# Reading an antibody interface with NPr, swap by swap

The surface this antibody Fv covers on the phosphocarrier protein NPr, from Pseudomonadota, is mostly helical, with neighbouring strands and loops. It mixes nonpolar side chains with basic and acidic ones.

Target sequence: MTPTKQKLKIVNIKGLHARASAKLVEVVESFDAEATVSHDGQSANADSIMGLLMLAASNGSIIEVETRGPDADALGHAIAALVADKFGEGD

Starting design: VH: QVQLQQSGPRLVRPSQTLSLTCAISGDSITNSLAIWSWIRQSPSRGLEWLGRTRYSPKWKNDYAVSVKSRITVNPDTSRNQFTLQLNSVTPEDTALYYCARVAIGDYGFSFDYWGQGTLVTVSS VL: QSALTQPASVSGSPGQSITISCTGTSSDVERLYQVSWYQQHPDKAPKVLLYDVSERPSGVSSRFSGSKSGNTASLTISGLQAEDQADYHCSSIADVHTQVFGGGTKLTVL

The two are predicted to dock like this:
Amino acid sequence: MTPTKQKLKIVNIKGLHARASAKLVEVVESFDAEATVSHDGQSANADSIMGLLMLAASNGSIIEVETRGPDADALGHAIAALVADKFGEGD
Amino acid sequence: QVQLQQSGPRLVRPSQTLSLTCAISGDSITNSLAIWSWIRQSPSRGLEWLGRTRYSPKWKNDYAVSVKSRITVNPDTSRNQFTLQLNSVTPEDTALYYCARVAIGDYGFSFDYWGQGTLVTVSS
Amino acid sequence: QSALTQPASVSGSPGQSITISCTGTSSDVERLYQVSWYQQHPDKAPKVLLYDVSERPSGVSSRFSGSKSGNTASLTISGLQAEDQADYHCSSIADVHTQVFGGGTKLTVL
């Protein structure tokens, strides 16, 4: 399967905080795929809430998401949708 | 209201396995916004985080480096509980053991509910 | 020894304000991600007072406040009361997979 790579803008007010990071991990772990998230030269595996928190990706930040594995394309679309939906936050 | 009820033996011989159980009421062990943890406390080391388990929707475990080779945390969804197993114990493992829930909130993490504590003595 | 350093003890009189520090001394903890504070009375389990540096759970008195500057987080207790006499622990994320606690601070109310 072909890896995907995309840049996504954080649009929820709180950014990639603890609850948003937990939702991202939940999405990633529902697919047969893996994801790496990068921000400002730091990277974290998207199976780690703490790793994602340490990226410090605030509102307006650009994150890079790479997906790999059998479901890489589907996961890439799901992550983009989650970010665009403000991680389900009504801000 | 969430409550964590601990059970298990209070005396364990050196080289044996320490095994403790934490039963959960008022929440589900499969709550994806919760992390289920074991922590111990001794006069010499204070509070020491040991490890955790989390469902999302796969089970993921993380362990402190100091005990990683000897520890297992096992969820049991049918009984809504989780266990600590610590192999090959020595007297240094004598401590007051707590289970605790970590709540994943909008702003961060907190150990918001703790079990009552179980004092485990490792001695011949 | 803990990677989070707290004073061993602090004391104050009723009505005063006191501050307890929590300093990250290693590369894993110096940024103090997700600092939380716990109060522990003798023979009791810890109880959360603050998380994410300054957020107060429901039911925790506004006398407890938190802040962070550089590699040091602070718990401030205003209007000190006799029941505040307890041990206080800070906690932070150590790396992507682990958490740590500070060594604890015994608060004595004179």

Nothing here is measured; every structure and outcome is a prediction. Numbering runs sequentially along each chain, not by an antibody scheme. Binder residues are marked VH or VL, and unmarked residues belong to the target. Each round applies its swaps to the incumbent, the best design so far.

## Round 1

Problem: VH Leu33, in CDR-H1, rests against Arg19. What is the predicted effect of VH leucine 33 to tyrosine on binding?

Solution: Neutral, so the starting design stays. The ring also reaches Ala22 and Lys23, but losses elsewhere, including the salt bridge from VH Asp106 to Arg19, may cancel that gain.

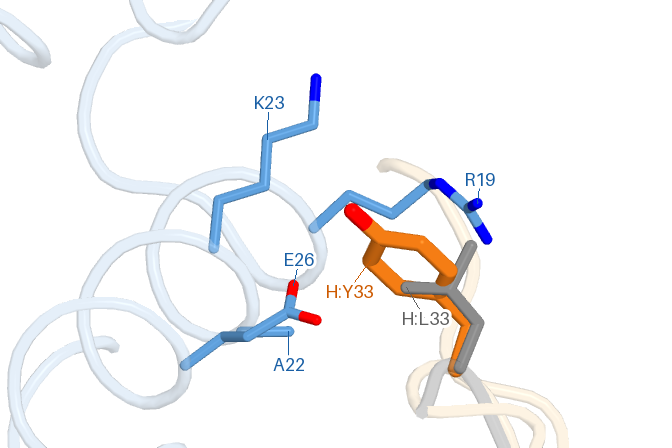
VH leucine 33 (gray) to tyrosine (orange), with target Arg19, Ala22, Lys23 and Glu26 in blue. Here and below, any dashes link polar atoms that lie close in one sampled model; the text follows the consensus of the predictions, so the two can differ.

## Round 2

Problem: VH Ser32, in CDR-H1, grazes Glu26. Does VH serine 32 to valine weaken or strengthen the grip?

Solution: It weakens the predicted grip and is dropped. The variant cannot be placed reliably on the target, so contacts offer no explanation.

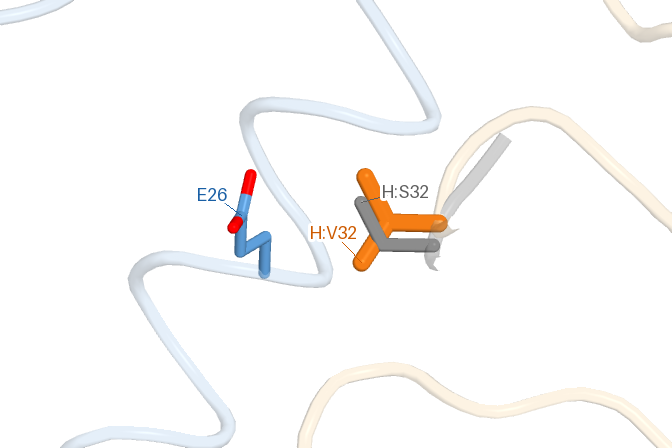
VH serine 32 to valine, with Glu26.

## Round 3

Problem: VH Pro57 (CDR-H2) touches Glu29 and Ser30, and VH Gly105 (CDR-H3) shares a backbone hydrogen bond with Arg19. VL Val96 (CDR-L3) meets Gly51 and bonds through its backbone to Ser48. Would VH proline 57 to leucine, VH glycine 105 to leucine and VL valine 96 to glutamate make binding weaker or stronger?

Solution: Stronger, by prediction, and this becomes the incumbent. VH Leu57 keeps both contacts, while its backbone and VH Ser56 gain hydrogen bonds to Glu29. VH Leu105 only skims Ala18 and Arg19, and VL Glu96 lies against Ser48. The bonds to Glu29 may help, but no single swap can take the credit.

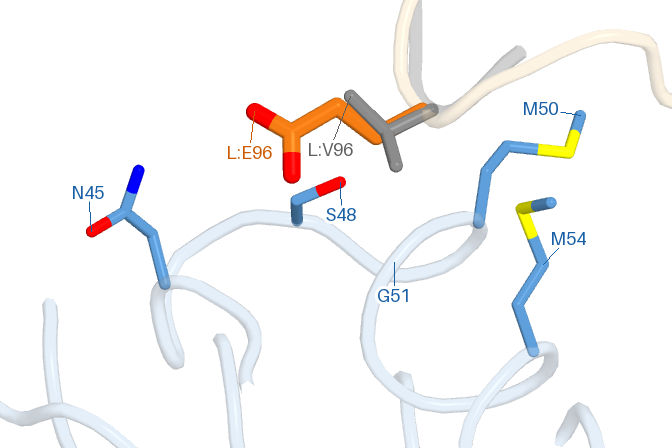
VL valine 96 to glutamate, with Asn45, Ser48 and Gly51.

## Round 4

Problem: VH Ser56, in CDR-H2, hydrogen-bonds to Glu29. Should VH serine 56 to aspartate go into affinity maturation?

Solution: No; it is predicted to undermine binding. The new carboxylate sits near Glu26, and the hydrogen bonds from VH 56 and 57 to Glu29 disappear. Repulsion probably outweighs a new salt bridge between VH Lys58 and Glu29.

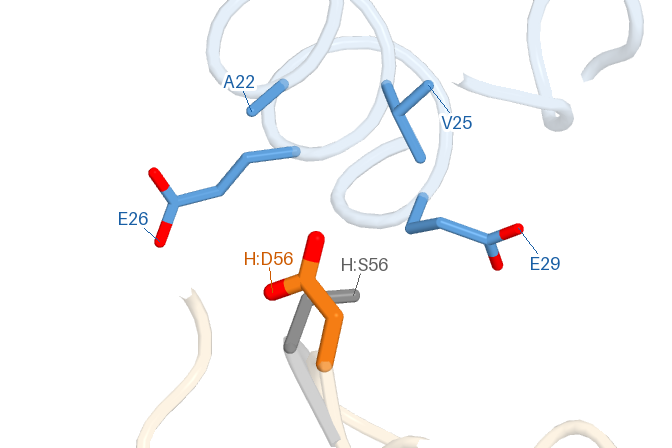
VH serine 56 to aspartate, with Glu26 and Glu29.

## Round 5

Problem: VH Arg54 (CDR-H2) leans on Ile49, VH Leu57 on Glu29 and Ser30, and VL Glu96 on Ser48. What is the joint effect of VH arginine 54 to phenylalanine, VH leucine 57 to histidine and VL glutamate 96 to valine?

Solution: Negative for predicted binding; the incumbent stays. VH Phe54 finds no lasting partner, VH His57 adds Glu26 but loses the backbone bond to Glu29, and VL Val96 shifts to Met50 and Gly51. Any of these could contribute.

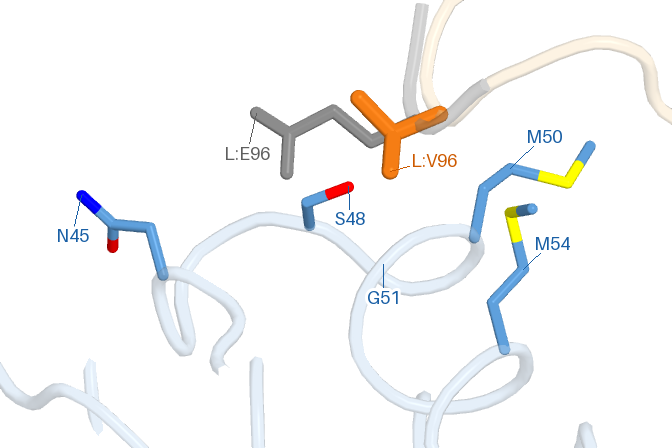
VL glutamate 96 to valine, with Ser48, Met50 and Gly51.

## Round 6

Problem: VL Tyr33, in CDR-L1, lies against Met54. Does VL tyrosine 33 to leucine loosen or tighten the hold?

Solution: Neither; the modelled hold is essentially unchanged, and tyrosine stays. Leucine still covers Met54, whose backbone gains a hydrogen bond from VL Arg31. This contact apparently needs no aromatic ring.

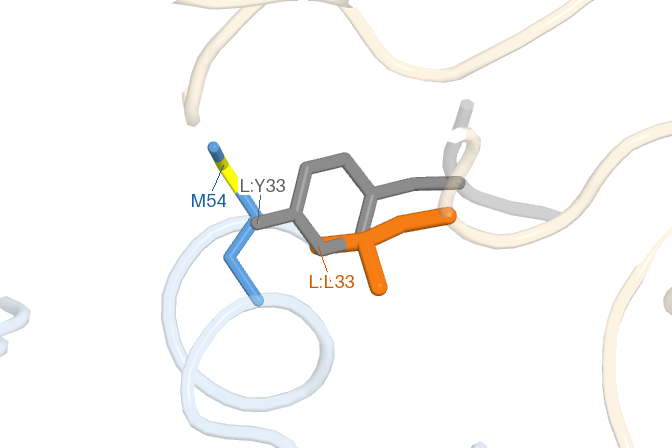
VL tyrosine 33 to leucine, with Met54.

## Round 7

Problem: VL Asp95, in CDR-L3, hardly reaches Met50 and Met54. Would the VL aspartate 95 to tryptophan variant bind more weakly or more strongly than the incumbent?

Solution: Probably neither; the predictions are roughly equal, and the swap is left out. Tryptophan makes no stable contact, which may be why its bulk matters little. VL His97 picks up Ser48 and Met50 as VL Glu96 and VL Gln99 lose packing there.

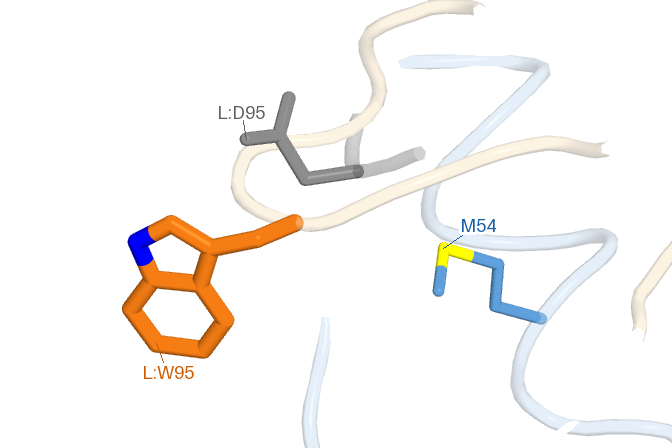
VL aspartate 95 to tryptophan, with Met54.

## Round 8

Problem: VH Phe109, in CDR-H3, presses on Met50 and Leu53. Should VH phenylalanine 109 to isoleucine be carried forward?

Solution: Yes; it boosts predicted binding and joins the incumbent. Isoleucine keeps only Met50, but VH Ile104 now reaches Ile49, VH Leu33 meets Arg19, and VL Tyr33 hydrogen-bonds to Gln42. The smaller, beta-branched side chain may let the surrounding loops settle closer.

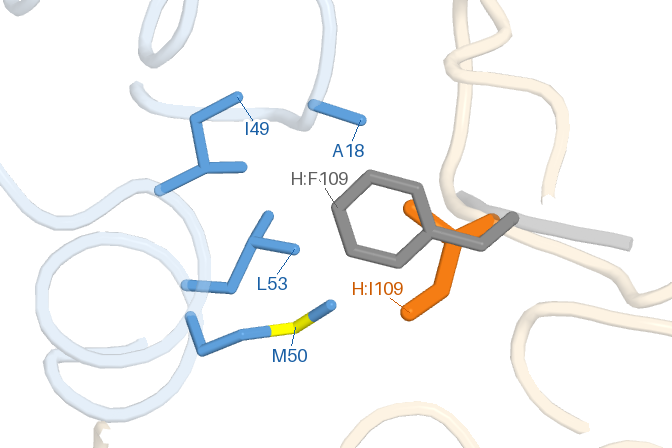
VH phenylalanine 109 to isoleucine, with Ile49, Met50 and Leu53.

## Round 9

Problem: VH Tyr107, in CDR-H3, rests on Lys14. What does VH tyrosine 107 to asparagine do to binding?

Solution: The computed effect is neutral, and tyrosine stays. Asparagine merely brushes Lys14 and His17, and VH Asp106 also loses packing against Lys14. Covering this flexible lysine seems to add little.

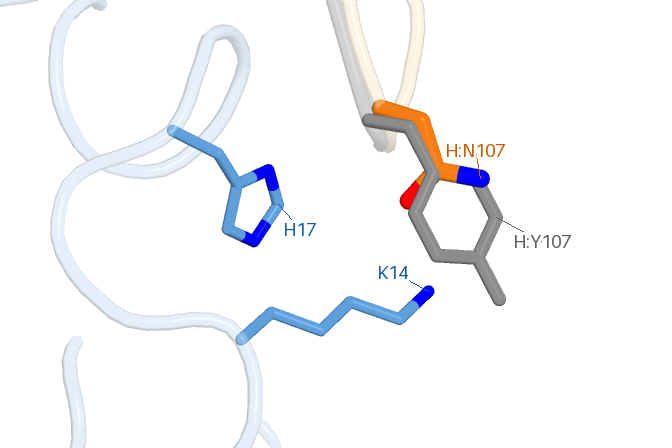
VH tyrosine 107 to asparagine, with Lys14 and His17.

## Round 10

Problem: VH Ile109 touches Met50, VL Ile93 (CDR-L3) spans Met50, Leu53 and Met54, and VL Glu96 bonds to Asn45 and Ser48. Would VH isoleucine 109 to phenylalanine, VL isoleucine 93 to phenylalanine and VL glutamate 96 to valine give weaker or stronger binding?

Solution: Far weaker, by prediction; none is kept. VH Phe109 meets Ile49 and Met50, VL Phe93 retains only Met50, and VL Val96 loses Asn45. VH Arg52 also leaves Met50. Two added rings may crowd that methionine, though the swaps cannot be separated here.

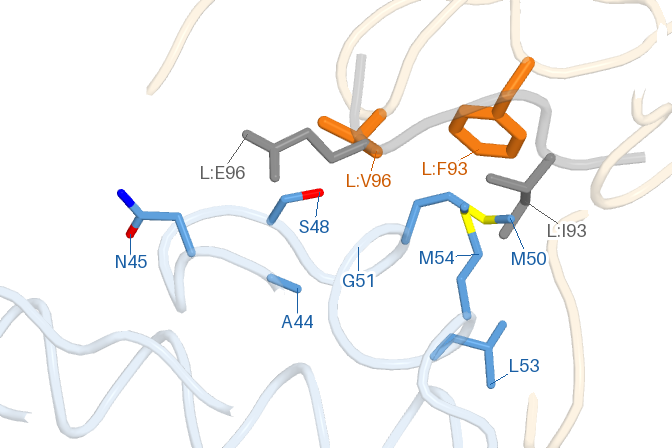
VL glutamate 96 to valine and VL isoleucine 93 to phenylalanine, with Asn45, Ser48, Met50 and Leu53.

## Round 11

Problem: VH Leu105 bonds backbone to backbone with Arg19. Does VH leucine 105 to methionine weaken or strengthen the grip?

Solution: Neither; the predicted grip is much the same, so leucine stays. Methionine preserves the bond, which suggests that the main chain does the work here.

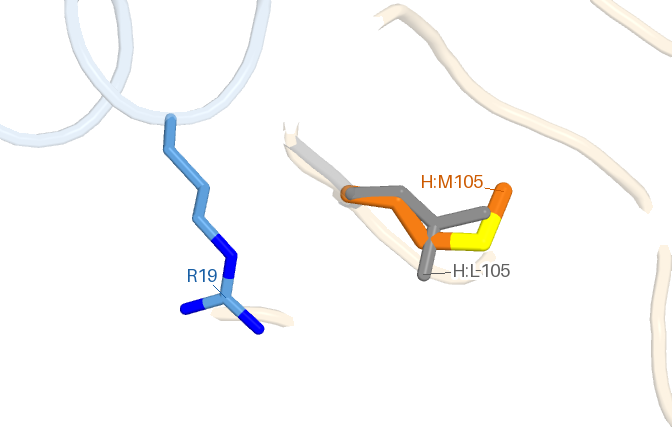
VH leucine 105 to methionine, with Arg19.

## Round 12

Problem: In CDR-H3, VH Ile104 contacts Ala18, Arg19 and Ile49, VH Asp106 forms salt bridges with Lys14 and Arg19, and VH Tyr107 touches Lys14. What is the effect of VH isoleucine 104 to tyrosine, VH aspartate 106 to glutamine and VH tyrosine 107 to glutamine?

Solution: Strongly negative for modelled binding; the incumbent stands. VH Tyr104 keeps only Ile49, VH Gln106 retains a backbone bond to His17 but neither bridge, and VH Gln107 still meets Lys14. Losing several holds around Arg19 at once is a likely cause.

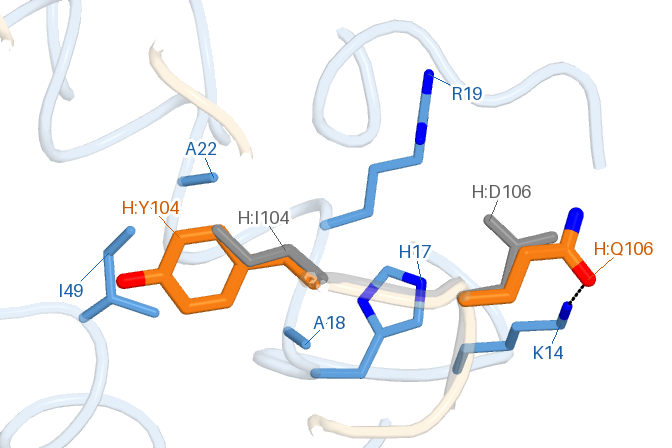
VH aspartate 106 to glutamine and VH isoleucine 104 to tyrosine, with Lys14, Ala18, Arg19 and Ile49.

## Round 13

Problem: VH Lys60 (CDR-H2) grazes Asp47, VH Ile109 touches Met50, and VL Tyr33 engages Gln42 and Met54. Do VH lysine 60 to arginine, VH isoleucine 109 to phenylalanine and VL tyrosine 33 to leucine loosen or tighten the hold?

Solution: They loosen the predicted hold and are dropped. VH Arg60 gains salt bridges to Glu29 and Asp47, and VH Phe109 adds Leu53, but VL Leu33 loses Gln42 and VH Ile104 loses Ile49. Round 8 makes the returning phenylalanine a plausible contributor.

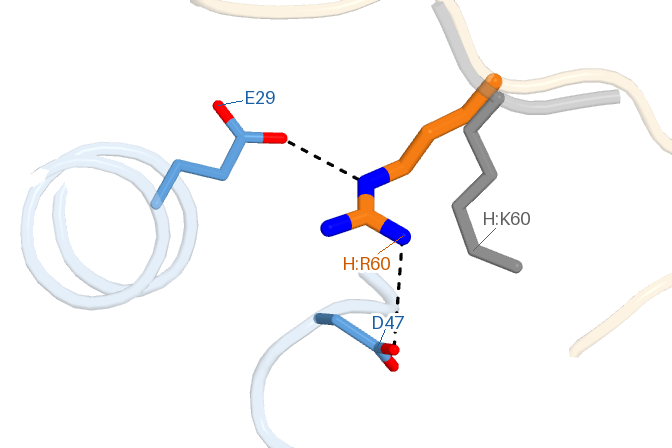
VH lysine 60 to arginine, with Glu29 and Asp47.

## Round 14

Problem: VH Lys58 (CDR-H2) skims Glu29, VH Asp106 pairs with Lys14 and Arg19, and VH Ile109 meets Met50. Should VH lysine 58 to glutamate, VH aspartate 106 to threonine and VH isoleucine 109 to leucine go forward?

Solution: No; they are expected to undermine binding. VH Glu58 puts negative charge beside Glu29, VH Thr106 loses both salt bridges while gaining a backbone bond to Ala18, and VH Leu109 covers Met50 and Leu53. Poorer charge matching may be part of the cost.

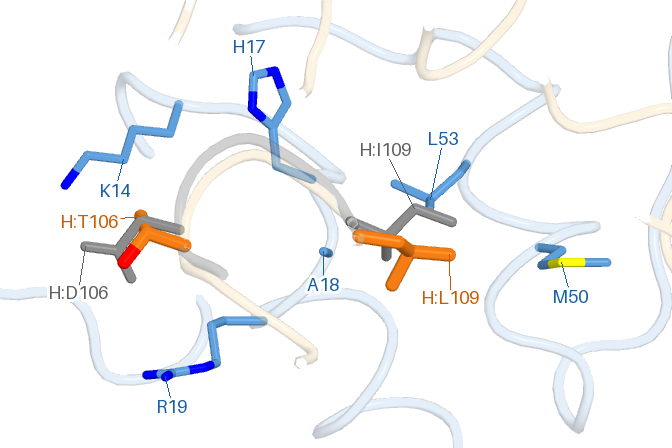
VH aspartate 106 to threonine and VH isoleucine 109 to leucine, with Lys14, Arg19, Met50 and Leu53.

## Round 15

Problem: VL Ile93 nestles against Met50, Leu53 and Met54. Would VL isoleucine 93 to phenylalanine alone make binding weaker or stronger?

Solution: Weaker, by prediction, so isoleucine stays. The ring touches the same three residues, but VH Ile109 loses Met50 and VH Leu33 loses Arg19. Its bulk probably disturbs the packing that the two chains share around Met50.

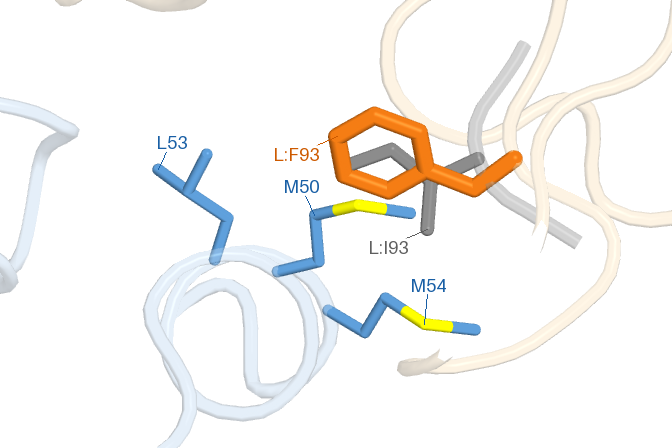
VL isoleucine 93 to phenylalanine, with Met50, Leu53 and Met54.

## Round 16

Problem: VH Leu105 bonds to the Arg19 backbone, VH Asp106 pairs with Lys14 and Arg19, and VL Asp95 brushes Met50 and Met54. What is the effect of VH leucine 105 to alanine, VH aspartate 106 to asparagine and VL aspartate 95 to glutamate?

Solution: Neutral for computed binding; the incumbent remains. VH Ala105 and VL Glu95 scarcely reach the target. VH Asn106 hydrogen-bonds to Arg19, and VL His97 to Ser48. These bonds may compensate, so the salt bridges appear replaceable in this combination.

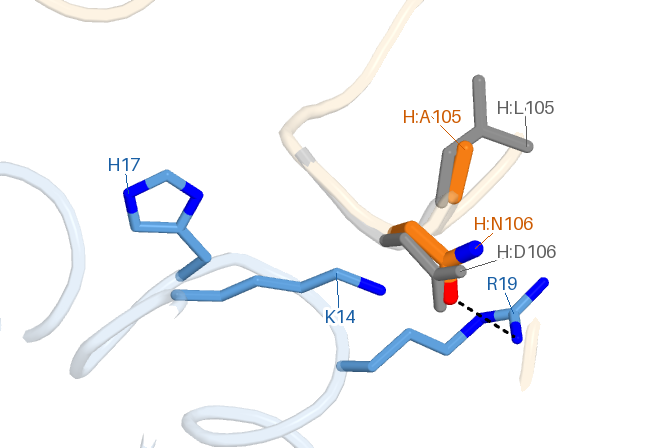
VH aspartate 106 to asparagine and VH leucine 105 to alanine, with Lys14, His17 and Arg19.

## Round 17

Problem: VH Ile35, in CDR-H1, only just reaches Met50. Does VH isoleucine 35 to tyrosine belong in affinity maturation?

Solution: No; predicted binding suffers. Tyrosine settles against Met50, but VH Ile104 loses Ile49. Extra bulk beside this methionine again seems to displace a neighbour.

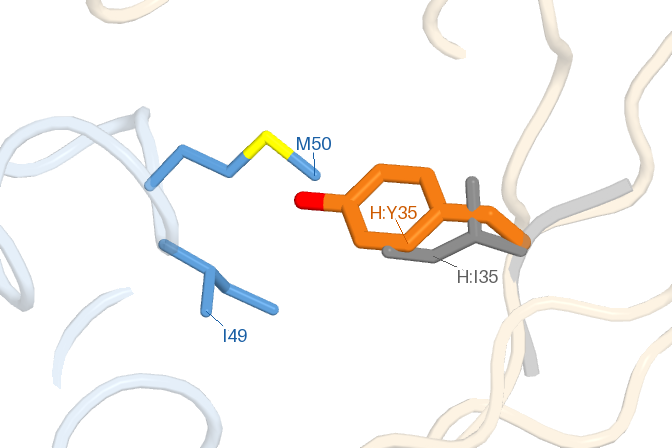
VH isoleucine 35 to tyrosine, with Ile49 and Met50.

## Round 18

Problem: VH Leu57 covers Glu26, Glu29 and Ser30; VH Ile104 meets Ala18, Arg19 and Ile49; VL Ile93 spans Met50, Leu53 and Met54. Do VH leucine 57 to lysine, VH isoleucine 104 to asparagine and VL isoleucine 93 to methionine weaken or strengthen the grip?

Solution: They greatly weaken the modelled grip and are dropped. VH Lys57 touches only Glu29, VH Asn104 makes only glancing contacts, and VL Met93 loses Leu53. Thinner packing at three sites probably adds up.

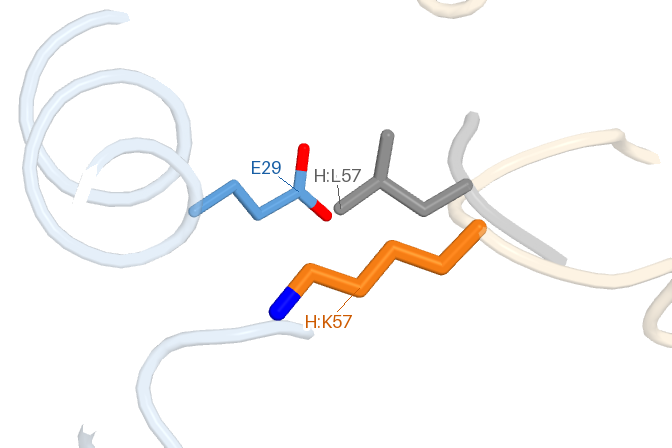
VH leucine 57 to lysine, with Glu29 and the old binder laid onto the new pose.

## The overall best

The best design comes from round 8. It carries VH proline 57 to leucine, VH glycine 105 to leucine, VH phenylalanine 109 to isoleucine and VL valine 96 to glutamate. Its interface is confidently modelled, and its predicted binding is far better than that of the start.

Final design: VH: QVQLQQSGPRLVRPSQTLSLTCAISGDSITNSLAIWSWIRQSPSRGLEWLGRTRYSLKWKNDYAVSVKSRITVNPDTSRNQFTLQLNSVTPEDTALYYCARVAILDYGISFDYWGQGTLVTVSS VL: QSALTQPASVSGSPGQSITISCTGTSSDVERLYQVSWYQQHPDKAPKVLLYDVSERPSGVSSRFSGSKSGNTASLTISGLQAEDQADYHCSSIADEHTQVFGGGTKLTVL

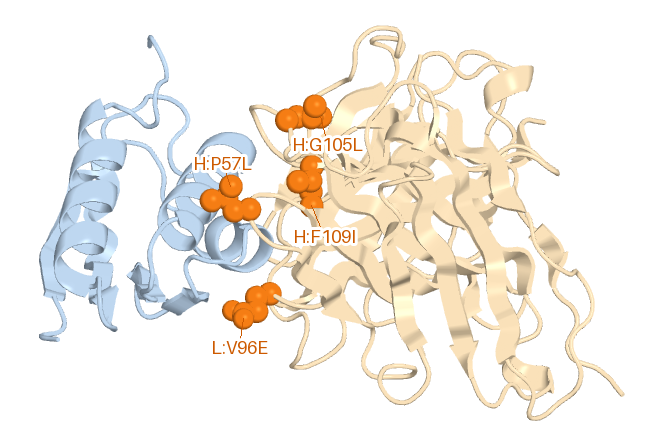
The final complex, with the target pale blue, the binder pale orange and side chains that differ from the start as orange spheres.

## What does this target want from a binder?

Around Ile49, Met50, Leu53 and Met54, the predictions favor compact nonpolar side chains. Isoleucine outperforms the aromatic residue tried at each of VH 109, VL 93 and VH 35, even where the ring itself touches more of the target.

Around Lys14 and Arg19, they favor backbone hydrogen bonds from CDR-H3, isoleucine at VH 104, and aspartate or perhaps asparagine at VH 106. Beside Glu26 and Glu29, they favor a neutral hydrogen-bonding serine at VH 56 and leucine at VH 57, while glutamate at VL 96 suits Asn45 and Ser48. The preferences at VH 57, 104 and 106 and at VL 96 rest on combined swaps and are less certain.

VH 33, 105 and 107 and VL 33 and 95 tolerate the single swaps tried. The predictions argue against negative charge facing Glu26 and Glu29, rings crowding Met50, and giving up several packing contacts at once.